A nanobody against a Staphylococcus aureus Cna B-type domain

The target comes from a Cna B-type domain-containing protein of Staphylococcus aureus: TTDINGTTITNKYTPRETAATVTKNWDDNNNQDGKRPTEIKVELYQDGKSTGKTAILNESNNWTHTWTGLDEKAKGQQVKYTVDELTKVNCYTTHVDNNDMGNLIVTNKYTPEKPNKPIYPENPKD

The starting binder is a nanobody of 114 residues: QVQLQESGGGLVQAGGSLRLSCAASGSISSFSLAGWYRQAPGKQREFVAISPNGETYYAGSVKGRFTISRDNAKNTVYLQMNSLEPEDTAVYYCNVNVRGKQYWGQGTQVTVSA

A model of the two together, with the target as the first chain:
């Protein structure tokens, strides 16, 4: 019969499924300062709404994960899948390429904080 | 530094078959992810088949009809397309990911007539 889920699924036939793959890219000169974490967590979104599906990316899975069994369309419209990084990684700036759901890319670029003598915490810009 | 060239597209009647090839040139030893995508006029590019870490996954609309494969000695990725339908008409692109960098081919047109 019917299962409860937190997102409205408009059709129980599950007529066609698709997949999305995320890859983590580190732009940190091969971890030159040793600040790279050993893992990060990402979350999959469907048309901007959380799916609750997450993945841990690390060396053991080559910083890659694939979600399968995803709906290809909702309400007759092509579904757009995107990712976001849930892990905050100090000294890195995150950029996400969400253009192709079979090849989503999360890049953390090493951007250490500039040395600054704190007279006042007025440096939120960079 | 890495270039991809698709071939094998063309015009085919519904029910027919085509085999697409994507030859990579340049200095590459392996792909961590290889895949085929397609874009029909007026639509967003969509995933067709992907092969992360040697596994294979297919979009539901092509599962059972299309097969992705690769020949590592030739750095070539293939898409065997059987039982083609007019809805498969699109420009097909191959994509590879080498150590976090993605590369795309120029695309090859596949047209399936009723």
């Amino acid at each position: 019969t019917t299962d409860i889920n937190g997102t409205t699924i408009t059709n129980k036939y599950t007529p066609r499924e698709t997949a999305a793959t995320v890859t983590k890219n580190w732009d940190d000169n091969n971890n030159q300062d040793g600040k790279r974490p050993t893992e990060i967590k990402v979350e999959l979104y469907q048309d901007g709404k959380s799916t609750g599906k997450t993945a841990i990316l690390n060396e053991s899975n080559n910083w890659t994960h694939t979600w399968t069994g995803l709906d290809e369309k909702a309400k007759g419209q092509q579904v757009k899948y995107t990712v976001d990084e849930l892990t905050k990684v100090n000294c890195y700036t995150t950029h996400v390429d969400n253009n192709d759901m079979g090849n989503l890319i999360v890049t953390n670029k090493y951007t250490p904080e500039k040395p600054n003598k704190p007279i006042y915490p007025e440096n939120p810009k960079d | 530094q890495v270039q991809l060239q698709e071939s094998g597209g063309g015009l085919v009647q519904a029910g027919g078959s085509l085999r697409l090839s994507c030859a990579a040139s340049g200095s590459i030893s392996s792909f961590s992810l290889a895949g085929w995508y397609r874009q029909a006029p007026g639509k967003q590019r969509e995933f067709v088949a992907i092969s992360p870490n040697g596994e294979t996954y297919y979009a539901g609309s092509v599962k059972g009809r299309f097969t992705i494969s690769r020949d590592n000695a030739k750095n070539t990725v293939y898409l065997q397309m059987n039982s083609l339908e007019p809805e498969d008409t699109a420009v097909y692109y191959c994509n590879v990911n080498v150590r976090g960098k993605q590369y795309w081919g120029q695309g090859t047109q596949v047209t399936v007539s009723a």

Let's look at the site, numbering each chain sequentially rather than by an antibody scheme. The target presents threonine-rich strands and their neighboring loops. The binder's framework meets one loop: Y37 hydrogen-bonds to the backbone of target G102, R45 forms a salt bridge with target D100, and F47 rests on target A19 and G102. In CDR2, I50 lies against target T21, and Y57 against target T66 and T68.

Every structure and outcome here is computed, and none has been confirmed by experiment. We compare each mutant with the baseline, the best design so far.

1. We begin with N to D at position 97, in CDR3, where the asparagine just grazes target T23. Checked in silico, this looks like a large downgrade. The model finds no reliable pose, perhaps because a negative charge is unwelcome on a face that carries the target's D97 and D100.

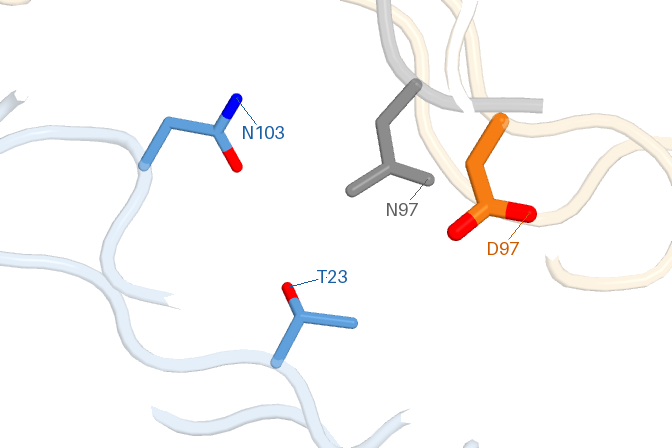
N to D at binder position 97 beside target T23 and N103, with the old side chain gray, the new one orange and the target's residues blue. Throughout, dashed lines are the polar contacts of just the one model drawn; only those that persist from model to model count as bonds in the text.

2. Next is P to N at position 52, in CDR2, where the proline brushes target T66. Introducing it leaves predicted affinity about the same. The asparagine hydrogen-bonds to target T64 and T66, and binder N53 reaches the backbone of target N61. These bonds may only repay the cost of displacing water, and we keep the proline.

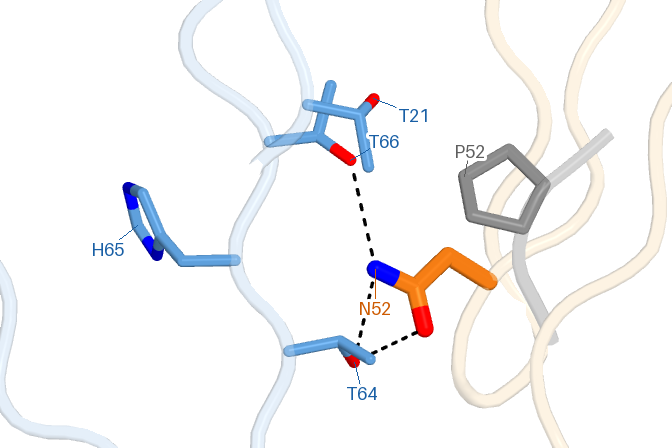
P to N at position 52, with target T21, T64 and T66.

3. This mutant combines N to Q at position 53, A to R at 59 and G to S at 100. The old residues lightly touch target N61 and N62, E17 and T18, and N25, respectively. Predicted affinity is roughly maintained. Q53 hydrogen-bonds to target N62, R59 pairs with target E72, and S100 stays marginal. The contacts don't explain the lack of gain, and the baseline stands.

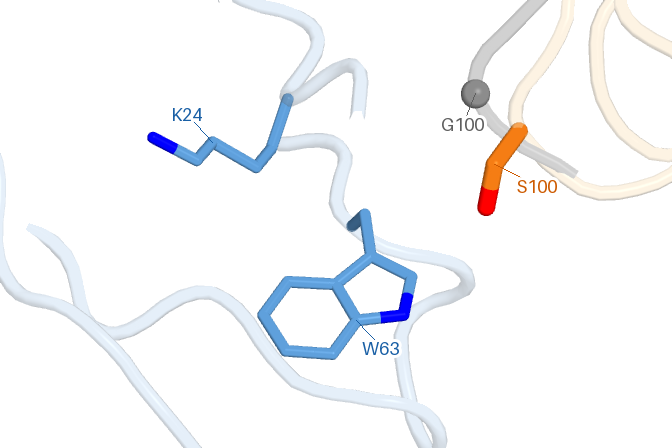
G to S at position 100 near target K24 and W63, with the old binder laid onto the new pose.

4. Now take L to N at position 33, in CDR1, and G to L at 100. The old leucine has no steady contact, and the glycine skims target N25. On the computer, this looks like an upgrade. N33 hydrogen-bonds to the backbone of target G102, L100 lies against target N25, W26 and D27, and binder N53 bonds to the backbone of target N61. Either substitution could be responsible, and both enter the baseline.

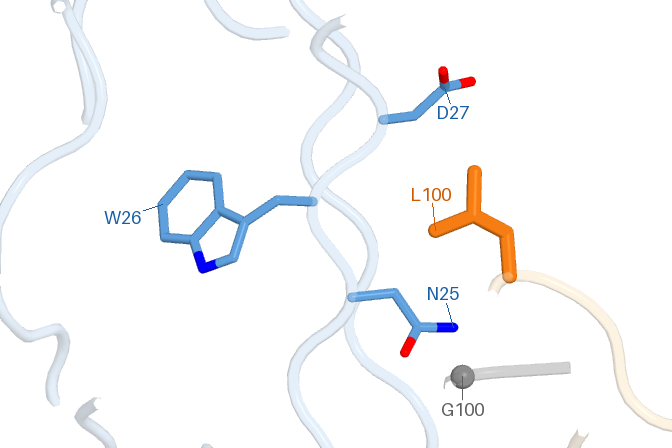
G to L at position 100, with target N25, W26 and D27.

5. We try N to A at position 53, where the asparagine hydrogen-bonds to target N62 and the backbone of N61. Introducing alanine sharply decreases predicted affinity, and no dependable pose emerges. A methyl group cannot make those bonds, so the amide probably helps anchor CDR2. N53 stays.

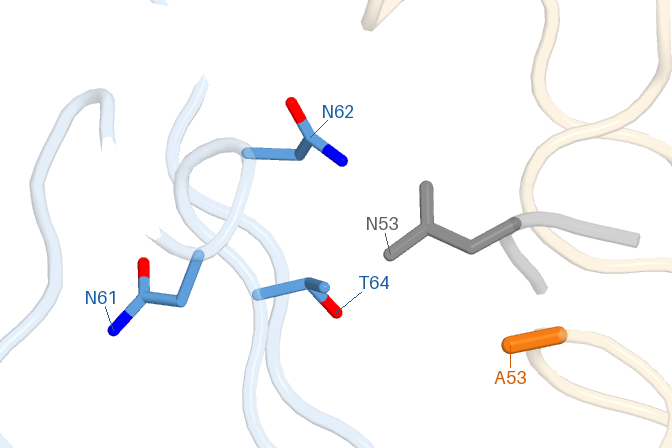
N to A at position 53, with target N61, N62 and T64.

6. Here we have N to L at position 33 and Q to N at 102. N33 bonds to the backbone of target G102, while binder Q102, in CDR3, bonds to target D97 and N103 and leans on I105. Predicted affinity is much worse, with no trustworthy pose. Leucine has no side-chain hydrogen bond to offer and asparagine may fall short, but we cannot divide the blame. Neither is kept.

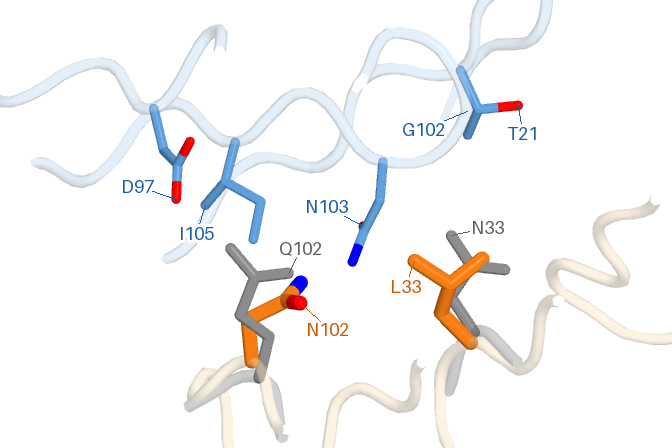
Q to N at position 102 and N to L at 33, laid onto the earlier pose, with target D97, G102, N103 and I105.

7. Consider I to V at position 50, N to H at 97 and L to V at 100. I50 touches target G102, N97 hydrogen-bonds to target N103, and L100 covers target N25 through D27. In silico, this looks like a steep downgrade. The model cannot place the binder with confidence. The shorter valines may lose contact, though nothing here isolates them, and we drop the set.

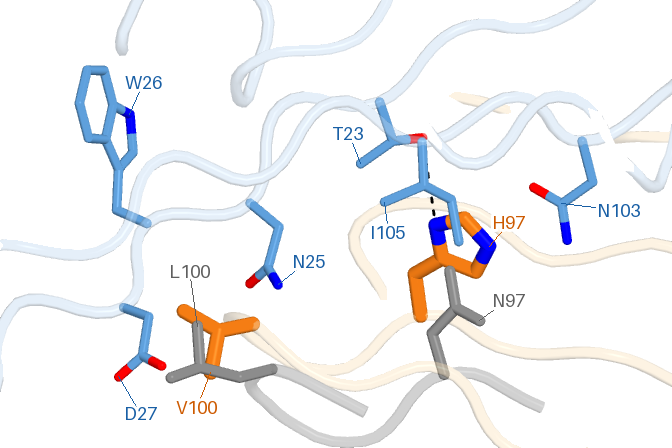
L to V at position 100 and N to H at 97, with target T23, N25, W26, N103 and I105.

8. Now we combine S to T at position 32, I to N at 50 and N to H at 97. S32 has no steady partner, I50 sits against target G102, and N97 bonds to target N103. Introducing these greatly increases predicted affinity. N50 hydrogen-bonds to target T21 and the G102 backbone, H97 keeps the N103 bond while packing against target N103 and I105, and T32 makes no lasting contact. Binder Y57 also reaches target A19. Histidine appeared in mutant 7 too, so its company evidently matters. Polar groups around position 50 plausibly suit an amide, but credit belongs to the trio, which joins the baseline.

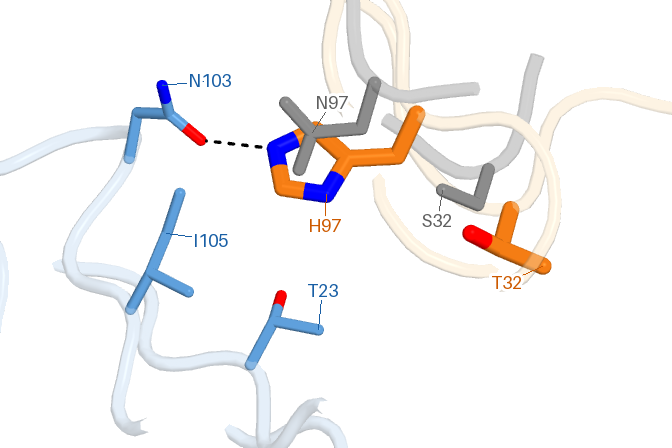
N to H at position 97 and S to T at 32, with target T23, N103 and I105.

9. Next comes Y to G at position 57, where the ring spans target A19, T66 and T68. Predicted affinity worsens greatly. Glycine retains only a faint touch on A19, suggesting that covering those methyl-bearing side chains matters. We keep the tyrosine.

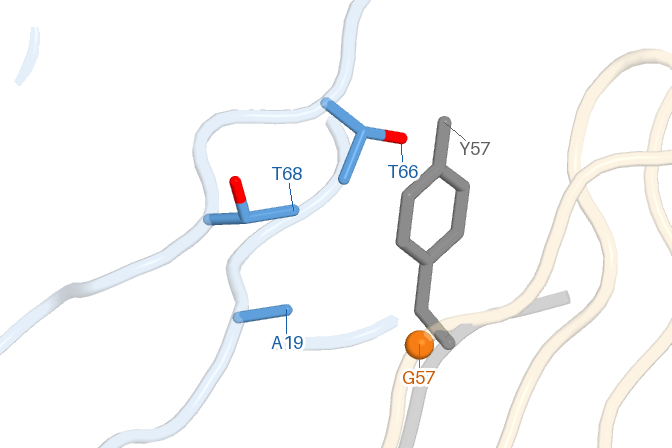
Y to G at position 57, with target A19, T66 and T68.

10. We pair N to G at position 50 with Y to R at 57. N50 bonds to target T21 and G102, and Y57 covers target A19, T66 and T68. The computed check shows a major downgrade, without a credible pose. Losing the amide, putting a charge in place of the ring, or both could explain it. The baseline holds.

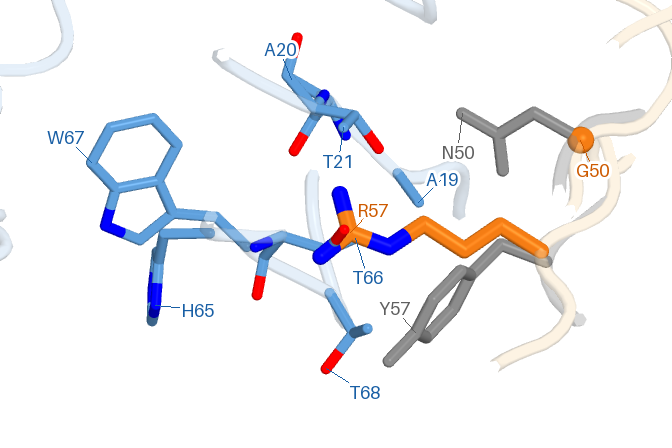
Y to R at position 57 and N to G at 50, laid onto the earlier pose, with target A19, T21, T66 and T68.

11. Take L to Q at position 100. The leucine touches target W26, and its backbone bonds to target N25. Introducing glutamine increases predicted affinity. It keeps that bond, packs against N25 and adds a hydrogen bond to the W26 backbone. A long side chain with a polar tip seems to suit this strand's exposed backbone, and Q100 goes into the baseline.

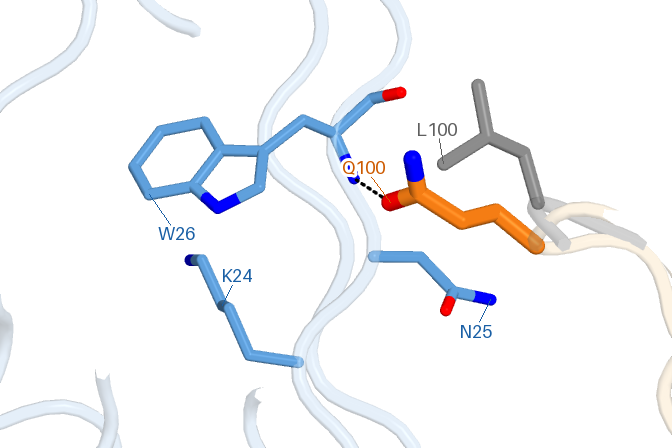
L to Q at position 100, with target K24, N25 and W26.

12. This mutant has N to Q at position 50 and Y to L at 57, replacing the amide that links target T21 and G102 and the ring over target A19, T66 and T68. Predicted affinity is far worse, and the pose is uncertain. Glutamine may be too long, or leucine a poor stand-in for a flat ring. We keep neither.

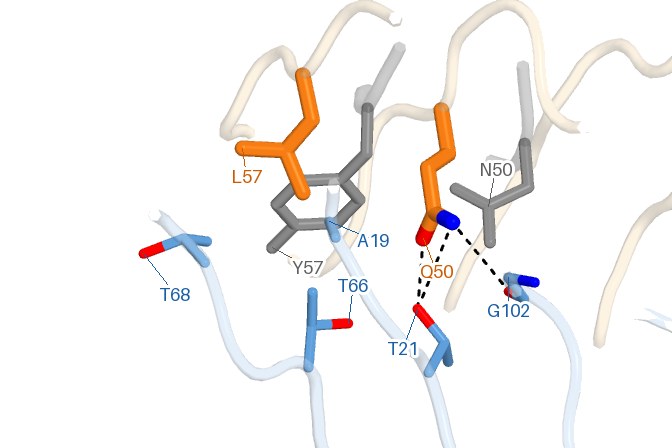
Y to L at position 57 and N to Q at 50, with target A19, T21, T66, T68 and G102.

13. Now come Y to V at position 57, H to T at 97 and Q to N at 100. Y57 covers its usual patch, H97 contacts target T23, N103 and I105, and Q100 engages target N25 and W26. In silico, this looks like a heavy downgrade. V57 holds only target T66, T97 scarcely reaches N103, and N100 touches N25 without the hydrogen bonds. Binder E46 also nears the like-charged target E72. Smaller side chains probably lose reach, and the set is discarded.

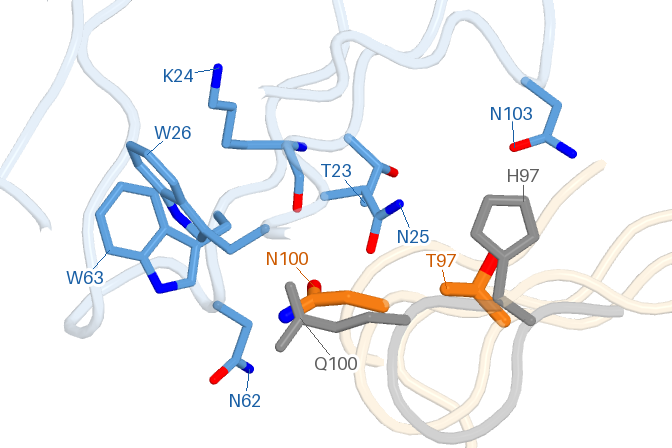
Q to N at position 100 and H to T at 97, with target T23, N25, W26 and N103.

14. Within CDR2, we try N to V at position 53, Y to S at 57 and Y to R at 58. N53 bonds to target N62, Y57 lies over target A19, T66 and T68, and Y58 grazes target E17 through A19. Introducing them strongly decreases predicted affinity. V53 makes only glancing contact, S57 and R58 make none that lasts, and the pose shifts, breaking binder R45's salt bridge with target D100. Weakening CDR2 apparently unsettles the framework too, so the baseline stays.

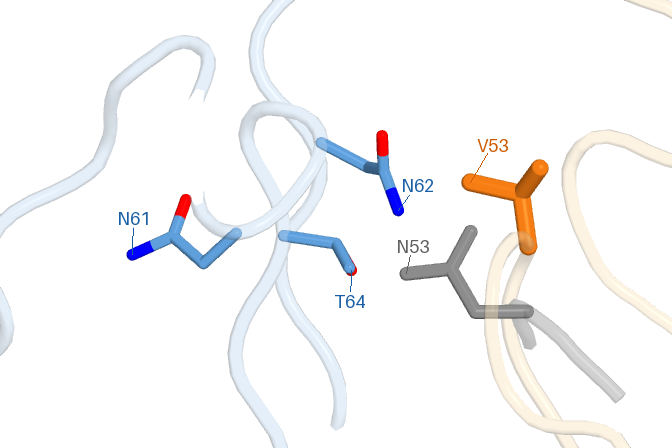
N to V at position 53, with target N61, N62 and T64.

15. Consider N to Y at position 50, Y to L at 57 and Q to F at 102. N50 bonds to target T21 and G102, Y57 spans the alanine and threonine patch, and Q102 bonds to target D97 and N103. Predicted affinity falls a long way, with no convincing pose. Bulky rings may crowd sites that held amides, although the change at 57 could suffice. None is retained.

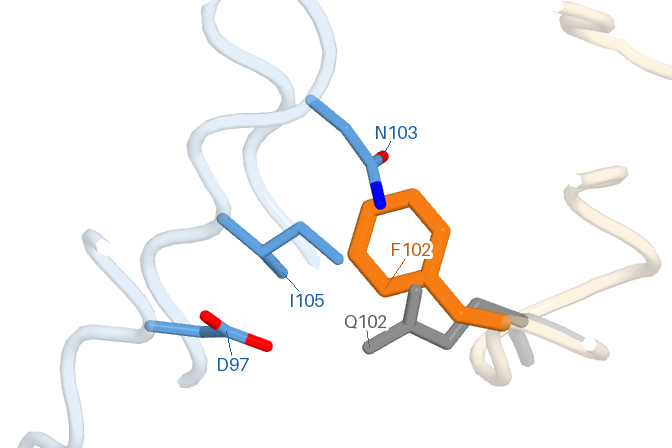
Q to F at position 102, laid onto the earlier pose, with target D97, N103 and I105.

16. We try Y to F at position 57, removing the hydroxyl from the ring on target A19, T66 and T68. Checked in silico, it looks like a wash. Phenylalanine covers the same residues, which suggests that the ring does the work. The baseline keeps tyrosine.

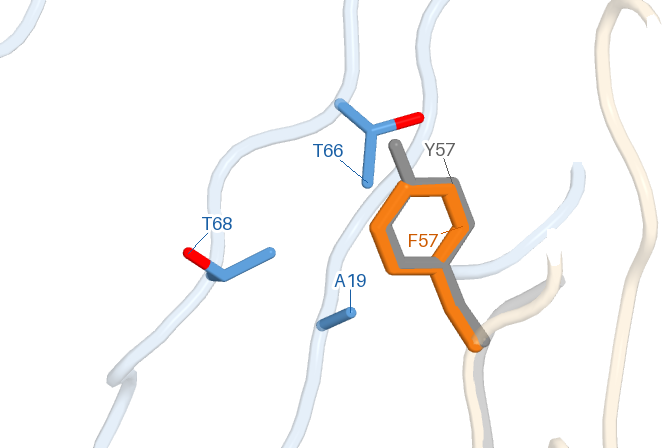
Y to F at position 57, with target A19, T66 and T68.

The best design is mutant 11, which carries T32, N33, N50, H97 and Q100 and is predicted to bind far better than the start: QVQLQESGGGLVQAGGSLRLSCAASGSISSFTNAGWYRQAPGKQREFVANSPNGETYYAGSVKGRFTISRDNAKNTVYLQMNSLEPEDTAVYYCNVHVRQKQYWGQGTQVTVSA

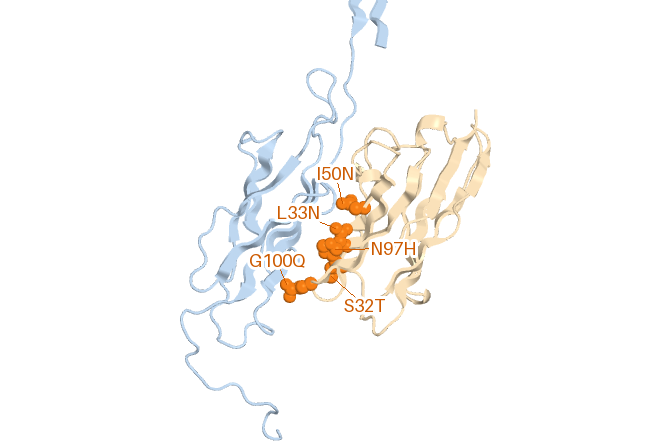
The final complex, with the target pale blue, the binder pale orange and the side chains that differ from the start as orange spheres.

So what does this target want? The predictions favor an aromatic ring, tyrosine or phenylalanine, at binder position 57 to cover target A19, T66 and T68. They favor an amide at 53 for target N62, and glutamine over leucine at 100 for target N25 and W26. They also support N50 between target T21 and G102, H97 against target N103 and I105, and Q102 beside target D97, though that evidence comes from combined substitutions. Framework Y37, R45, F47 and W104, never varied, hold the target's loop from D100 to N103 in the final model.

The predictions argue against aspartate at 97, alanine at 53 and losing the ring at 57. Extra polar contacts at 52 or 59 bring no clear gain, so a new hydrogen bond or salt bridge is not by itself a reason to expect tighter binding.